The target is the ATP synthase epsilon chain.

Target sequence: MTEKKMHLKVLLPTEVLVDEVVSKVIAEARNGAFCLLPRHIDFVAALVPGILVFTTEDKRENYLAVDEGTLVKCGQEVLISVLNGARSTDLEDLKAIVEENFRHLDEYERLTRTALARLEAGVIRRFMELEE

Starting binder: RRLSPEELEENRALWNLVRSFARDIIRAAREAAPSGGVDPSSIAVVEVRDEAYREQLREFVRRVAQ

The two are predicted to dock like this:
Amino acid sequence: MTEKKMHLKVLLPTEVLVDEVVSKVIAEARNGAFCLLPRHIDFVAALVPGILVFTTEDKRENYLAVDEGTLVKCGQEVLISVLNGARSTDLEDLKAIVEENFRHLDEYERLTRTALARLEAGVIRRFMELEE
Amino acid sequence: RRLSPEELEENRALWNLVRSFARDIIRAAREAAPSGGVDPSSIAVVEVRDEAYREQLREFVRRVAQ
């Protein structure tokens, strides 16, 4: 019975956006969307801006627009911390929020990230010091 | 609904702990990536197999699940 359920908590710095029992979570990482099930092994993930989908006990799919974040899965506990997010029953509104507010400059940012990754090989020490 | 100042501080602390824990593990995996292989920044999902991290993860979740 517990093998079919997870406890999902999605956090903003200022509030808890989701605190529910779920059977499935779909999230997006840099290398693509992934599906998280109760019996999957423990893992952590870096999330990119996108739509987070979760299935509640009533078998309904629920949607969030989320900004960059992190995910921790330990047993049946799933904890997600995001910079920003919104919940709605209107998936098209959420897609617009992601594209307009969280993931703007798509092509420009892709090219910039490549250039910054090369520069950040030299600046990684500075970034690591800020994370102390 | 509305969080008290204490609840806001607790929520922000939890938010930061989840973020820090995950980012530390991902950073370690990226630093361990083989030279000449895939771009370390493409490493975004990391299975927790290291016993030290698994123990830390279990202790972390035990604290927040209460």
């Amino acid at each position: 019975m517990t093998e079919k359920k997870m406890h999902l908590k999605v956090l903003l710095p200022t509030e808890v956006l989701v605190d529910e029992v779920v059977s499935k979570v779909i999230a997006e990482a840099r290398n693509g969307a992934f599906c998280l099930l109760p019996r999957h092994i423990d893992f952590v993930a870096a999330l990119v801006p996108g739509i987070l989908v979760f299935t509640t006990e009533d078998k309904r799919e629920n949607y969030l627009a989320v900004d960059e974040g992190t995910l921790v899965k330990c047993g049946q506990e799933v904890l997600i911390s995001v910079l920003n997010g919104a919940r709605s029953t209107d998936l098209e509104d959420l897609k617009a929020i992601v594209e307009e507010n969280f993931r703007h400059l798509d092509e420009y940012e892709r090219l910039t990230r490549t250039a910054l990754a090369r520069l950040e090989a030299g600046v990684i020490r500075r970034f690591m010091e800020l994370e102390e | 609904r509305r969080l008290s100042p204490e609840e806001l501080e607790e929520n922000r602390a939890l938010w930061n702990l989840v973020r820090s824990f995950a980012r530390d593990i991902i950073r370690a995996a990226r630093e361990a990536a083989p030279s000449g292989g895939v771009d370390p920044s493409s490493i975004a999902v990391v299975e927790v197999r290291d016993e030290a991290y698994r123990e830390q993860l279990r202790e972390f979740v035990r604290r927040v699940a209460q």

Every structure here is a prediction, and every statement about binding is inferred from those predictions rather than measured.

The first step makes two swaps in the starting binder, Leu17Gly and Ala44Val. Leu17 has no steady target contact, while Ala44 forms a backbone hydrogen bond with target Ala46. The variant ranks about level, so the starting design remains the incumbent, the best so far. The valine keeps that bond and adds packing against target Ala29 and Asn31, without evident benefit.

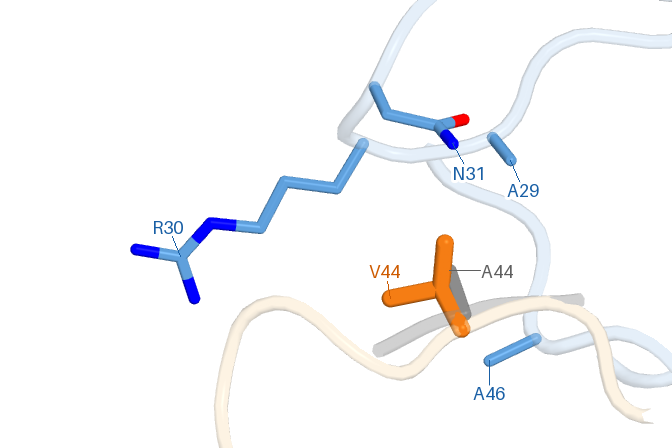
Ala44Val beside target Ala29, Arg30, Asn31 and Ala46, with the old side chain gray, the new one orange and target residues blue. Each close-up shows one of several predicted models, with close polar atoms joined by dashes; the text follows the consensus of the predictions, so the two can differ.

Next come Arg19Ile, Val46Leu and Glu47Tyr. Arg19 grazes target Thr70, Ser81 and Leu83, while on the binder's strand Val46 pairs with the backbone of target Val44 and Glu47 lies against target Ile41. Together the swaps are predicted to diminish binding. Ile19 meets target Ser81 and Tyr47 spreads over target His40, Ile41 and Phe43, but the pose shifts and the binder's first helix loses packing on target Val44 and Thr70, which may outweigh those gains.

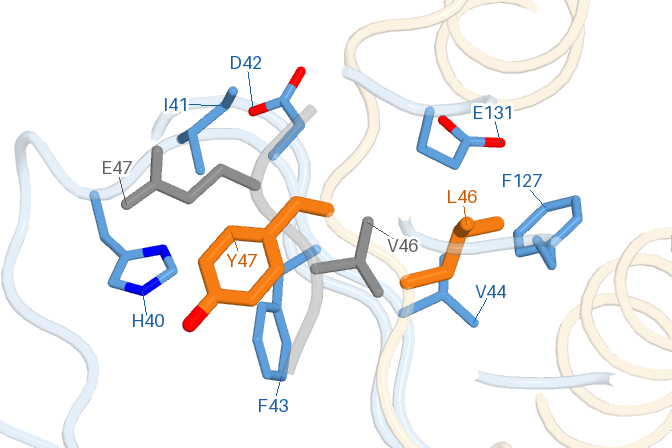
Glu47Tyr and Val46Leu with target His40 through Val44.

Step three combines Ala22Trp, Ile26Leu and Phe60Met. In the first helix, Ala22 rests on target Val44 and Thr70, and Ile26 covers target Val44, Ala45 and Ala46; Phe60, in the second helix, only brushes target Leu79. This design ranks far lower. Trp22 takes over the patch Ile26 held, Leu26 and Met60 make no steady contact, and binder Leu14 and Trp15 leave target Leu11. The bulky indole plausibly forces the helix into this altered pose.

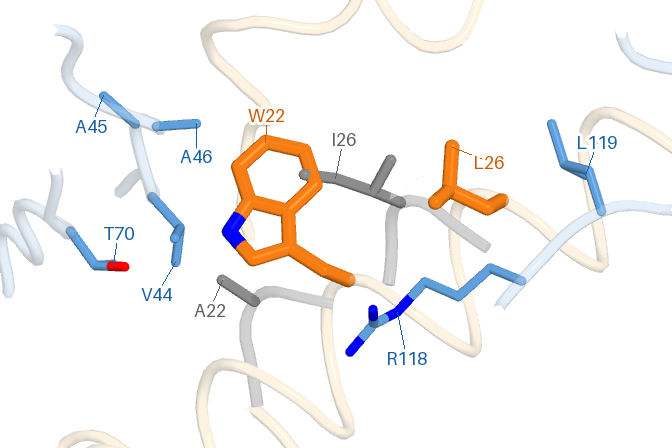
Ala22Trp and Ile26Leu near target Val44, Ala45, Ala46 and Thr70.

Val45Leu and Phe60Pro then replace a strand residue touching target Phe34 and Phe43 and the ring grazing target Leu79. Predicted binding is essentially unchanged. Leu45 keeps both aromatic partners and adds target Ala45, while Pro60 has no steady contact, suggesting that Phe60 contributes little.

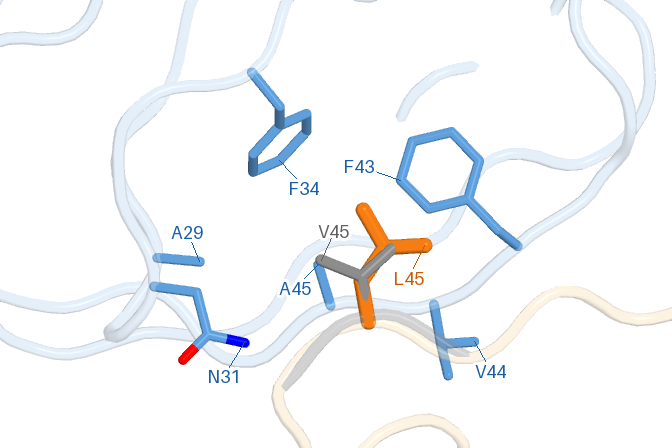
Val45Leu among target Phe34, Phe43 and Ala45.

Step five pairs Val18Glu with Ile26Val. Val18 sits on target Val72, Leu79 and Ser81, and Ile26 on target Val44 through Ala46. The pair is predicted to diminish binding sharply. Glu18 hydrogen-bonds to target Ser81 but brings a charge against nonpolar Val72 and Leu79, and binder Trp15 loses its backbone bond to that serine. The shorter Val26 hardly reaches target Val44. Either swap could be costly.

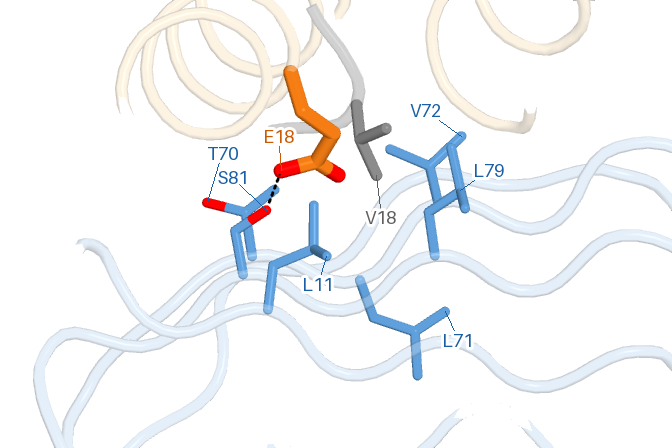
Val18Glu facing target Val72, Leu79 and Ser81.

Ala44Val returns with Val48Ile and Ala65Asn. Ala44 bonds to the backbone of target Ala46; Val48 bonds to that of target Asp42 and packs on Asp42 and Phe43; Ala65 just reaches target Glu77. The result ranks higher and becomes the incumbent, carrying all three swaps forward. Binder Val44 touches target Asn31, Ile48 retains the old contacts, and the amide of Asn65 hydrogen-bonds to target Glu77. Since Ala44Val brought no gain alongside Leu17Gly, the other swaps are likelier contributors, though neither is isolated.

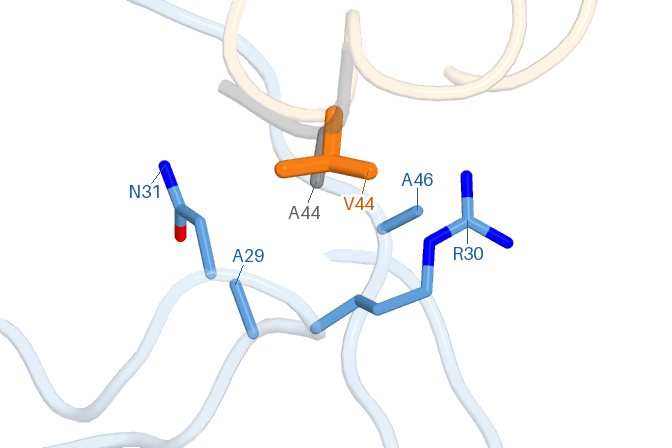
Ala44Val beside target Ala29, Arg30, Asn31 and Ala46.

Step seven introduces Glu9Arg, Val45Ile and Val46Ala. Glu9 has no steady contact, Val45 touches target Phe43, and Val46 pairs with target Val44. The ranking hardly moves, and the incumbent stays. Ile45 adds target Phe34 and Ala45, and Ala46 of the binder preserves the pairing, as expected for a bond made by the backbone.

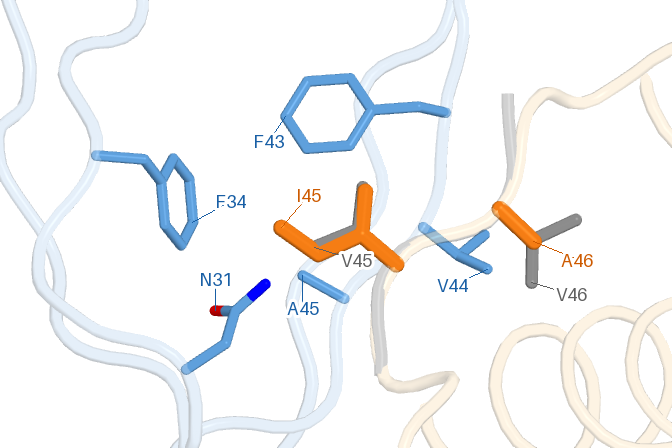
Val45Ile and Val46Ala with target Phe34, Phe43, Val44 and Ala45.

Leu8Arg, Ala22Arg and Arg49Lys follow. Leu8 packs on target Thr14, Ala22 on target Val44 and Thr70, and Arg49 on target Ile41. Their replacement is predicted to diminish binding greatly. Arg22 hydrogen-bonds to target Gly69 and Thr70, but the pose moves and binder Ile26 loses target Val44 and Ala45. Arg8 and Lys49 keep little or no contact. The new bonds apparently cannot repay the lost packing.

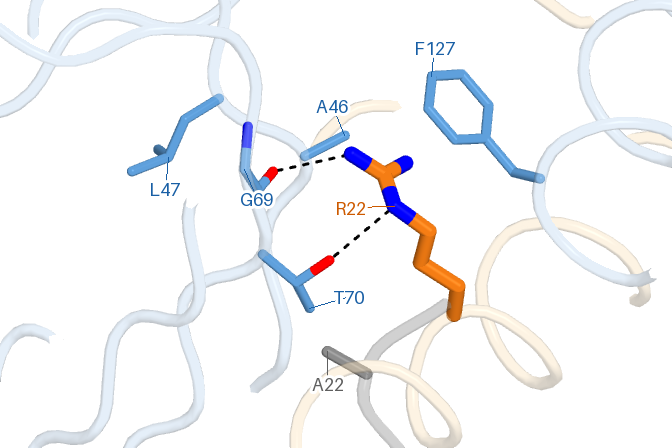
Ala22Arg near target Ala46, Gly69 and Thr70.

Step nine tests Trp15Met and Ser20Met. Ser20 has no steady contact, whereas Trp15 lies between target Leu11 through Pro13 and Ser81 through Leu83, hydrogen-bonding to Ser81 and Val82. The variant ranks lower. Met15 retains part of the packing but loses target Val82, Leu83 and the hydrogen bonds, and binder Asn11 loosens its hold nearby. With Met20 still unengaged, the missing broad, bond-donating indole is the probable cause.

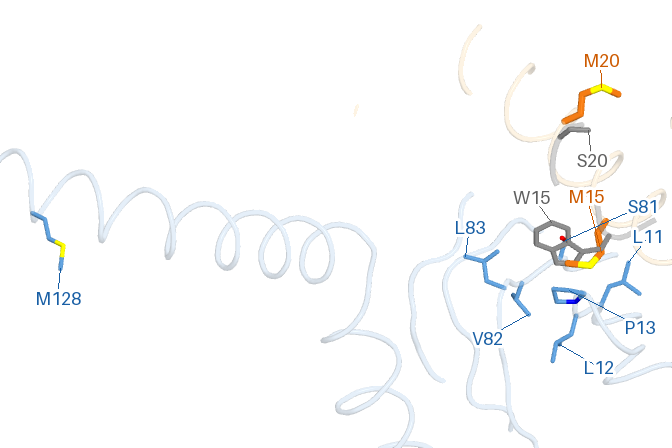
Trp15Met and Ser20Met with target Leu11, Leu12, Pro13, Ser81, Val82 and Leu83.

Asn16Tyr, Phe60Trp and Val64Phe enlarge three marginal residues: Asn16 lacks a steady contact, and the others graze target Leu79. Predicted binding stays much the same. Tyr16 finds target Ala117, but neither new ring in the second helix engages the target, so the extra bulk seems to go largely unused.

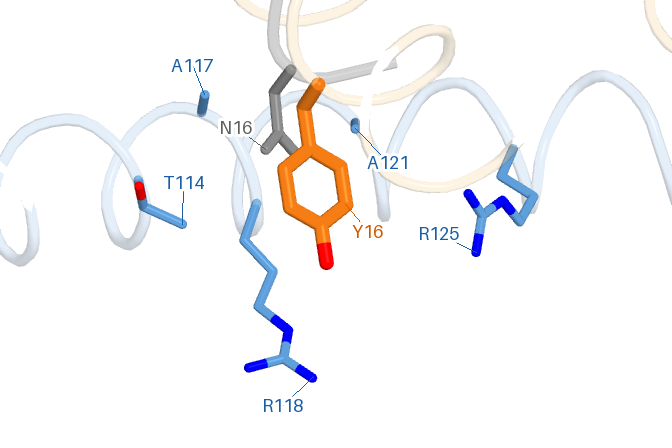
Asn16Tyr near target Thr114, Ala117 and Arg118.

Step eleven changes the second helix through Leu57Ala and Phe60Leu. Leu57 packs on target Val72 and Cys74, and Phe60 skims target Leu79. The pair is predicted to boost binding, and both swaps enter the new incumbent. Ala57 keeps only Cys74, but Leu60 packs on Leu79, as Met, Pro and Trp did not. Binder Trp15 also gains a hydrogen bond to target Ser81, and binder Val44 reaches target Ala29. The smaller pair may let the binder settle more closely.

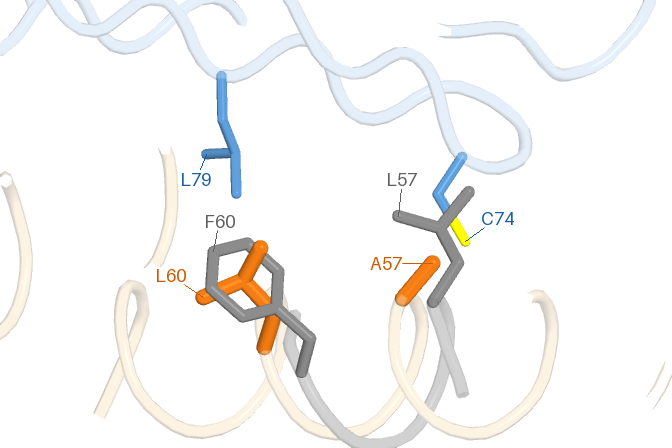
Leu57Ala and Phe60Leu beside target Cys74 and Leu79.

Val46Glu and Ile48Ser alter residues that pair with the backbones of target Val44 and Asp42, respectively; Ile48 also packs on target Asp42 through Val44. This variant ranks much lower. Neither new residue holds a steady contact, and the pairing slips out of register, with binder Ser41 and Ile43 now bonding to target Ala46 and Val44. Losing two nonpolar, strand-favoring side chains probably unsettles the alignment.

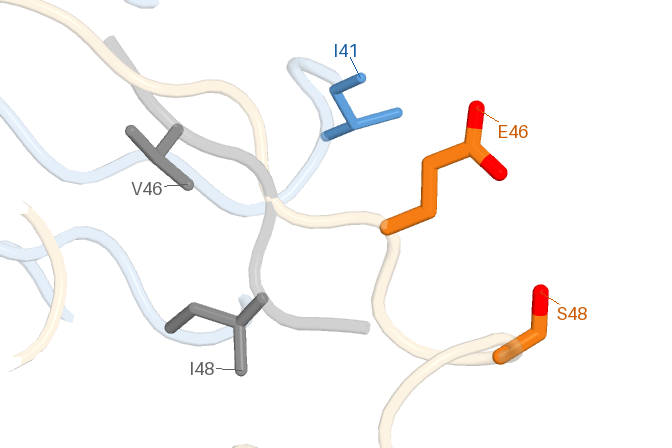
Ile48Ser and Val46Glu with target Ile41.

Step thirteen brings Leu14Tyr, Ile48Asp and Val61Tyr. Leu14 grazes target Leu11, Ile48 lies along target Asp42 through Val44, and Val61 packs on target Cys74 and Glu77. The swaps are predicted to diminish binding severely. The complex cannot be placed reliably, so no contacts explain the result. Repulsion between Asp48 and target Asp42, or crowding by Tyr61, remains conjecture.

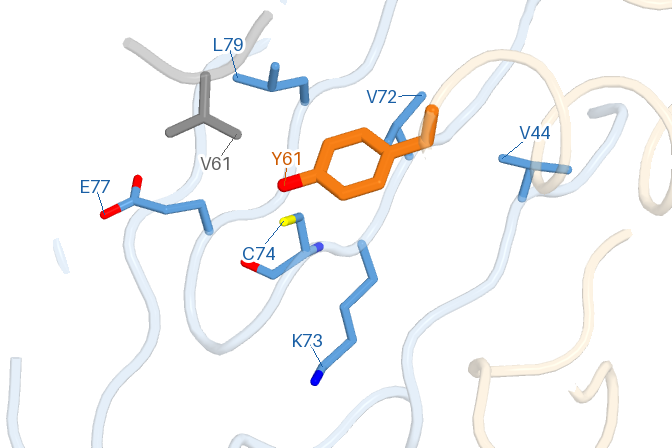
Val61Tyr near target Val72, Cys74, Glu77 and Leu79.

Phe21Lys, Ala22Leu and Ser41Thr come next. Phe21 covers target Val44 and Val72, Ala22 meets target Val44 and Thr70, and Ser41 brushes target Arg30. The design falls far lower in rank. Leu22 adds target Val72 and Thr41 bonds to Arg30, but Lys21 makes no steady contact, and binder Leu60 and Val61 lose target Leu79 and Cys74. Stripping aromatic cover from two valines likely hurts, perhaps compounded by bulk at position 22.

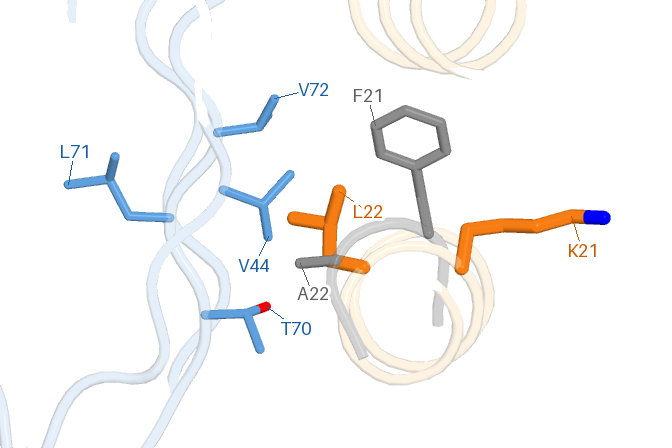
Ala22Leu and Phe21Lys against target Val44, Thr70 and Val72.

Step fifteen comprises Ile26Val, Ser41Ile and Glu47Asn, whose original residues respectively cover target Val44 through Ala46, graze Arg30 and pack on Ile41. It is predicted to diminish binding. Ile41 and Asn47 of the binder match their predecessors' contacts, while Val26 again barely reaches target Val44, making the shortened side chain the leading suspect.

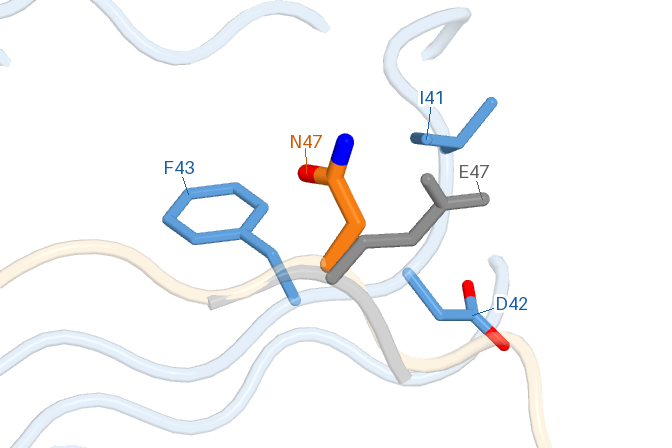
Glu47Asn beside target Ile41, Asp42 and Phe43.

Arg12Lys, Ala22Lys and Val46Phe replace two residues bonded through their backbones, Arg12 to target Pro13 and Val46 to target Val44, along with the alanine on target Val44 and Thr70. The combination ranks lower. Both bonds survive, but Lys22 extends to target Ala46, and binder Ile25 and Ile26 lose target Val44. A long side chain at position 22 seems to displace its neighbors.

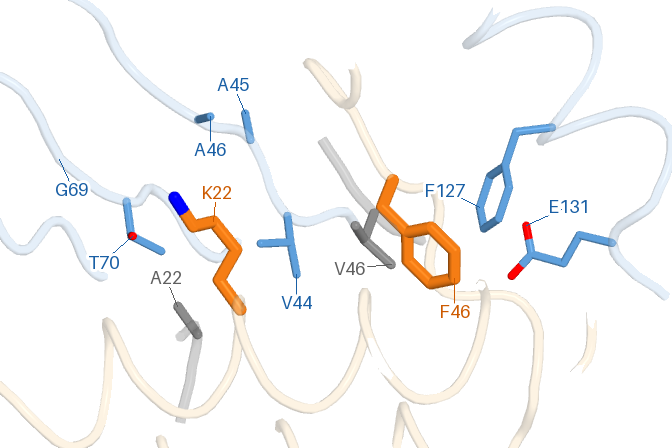
Ala22Lys and Val46Phe near target Val44, Ala45, Ala46 and Thr70.

Step seventeen makes Asn11Arg, Leu14Tyr and Ala22Phe. Asn11 hydrogen-bonds to the backbones of target Leu12 and Pro13 and touches Glu15, Leu14 skims target Leu11, and Ala22 rests on target Val44 and Thr70. These swaps are predicted to diminish binding. Arg11 merely packs on target Thr14, Tyr14 stays marginal, and in a shifted pose Phe22 takes target Ala45 and Ala46 from Ile26. Lost hydrogen bonds and crowding may both contribute.

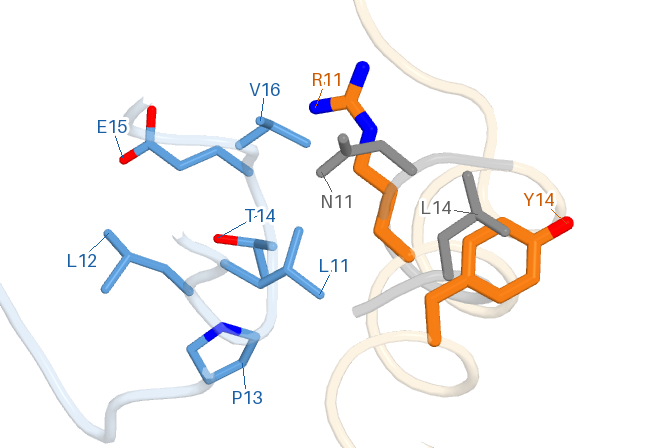
Asn11Arg and Leu14Tyr along target Leu11 through Val16.

The best design is therefore that of step eleven, carrying Ala44Val, Val48Ile, Leu57Ala, Phe60Leu and Ala65Asn. It ranks far higher than the start, with a confidently predicted interface.

Final binder: RRLSPEELEENRALWNLVRSFARDIIRAAREAAPSGGVDPSSIVVVEIRDEAYREQARELVRRVNQ

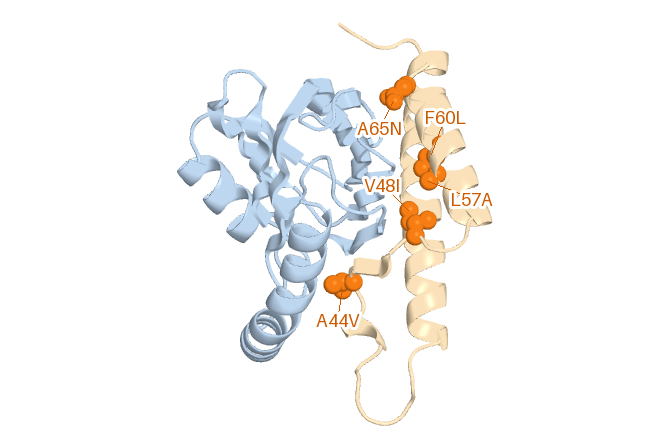
The final complex, with the target pale blue, the binder pale orange and side chains differing from the start as orange spheres.

The predictions favor a first helix anchored by Asn11 and Trp15 at the target's Leu11 through Pro13 and Ser81 through Leu83, followed by nonpolar Val18, Phe21, Ile25 and Ile26 over target Leu79, Val72 and Val44 through Ala46. Binder position 22 appears to need a small residue: every enlargement ranks lower, although always alongside other swaps.

The binder's strand is favored in register with target Asp42, Val44 and Ala46, with a branched nonpolar residue at position 48 and some aliphatic freedom at 45. In the second helix, the preferred set is compact Ala57, Leu60 and Val61 against target Cys74 and Leu79, flanked by Arg54 in a salt bridge with target Asp42 and Asn65 bonding to target Lys9 and Glu77. The modelled results argue against charge at binder positions 18 and 21, polar residues at 48, shortening Ile26, and bulk that wins new contacts by displacing established ones.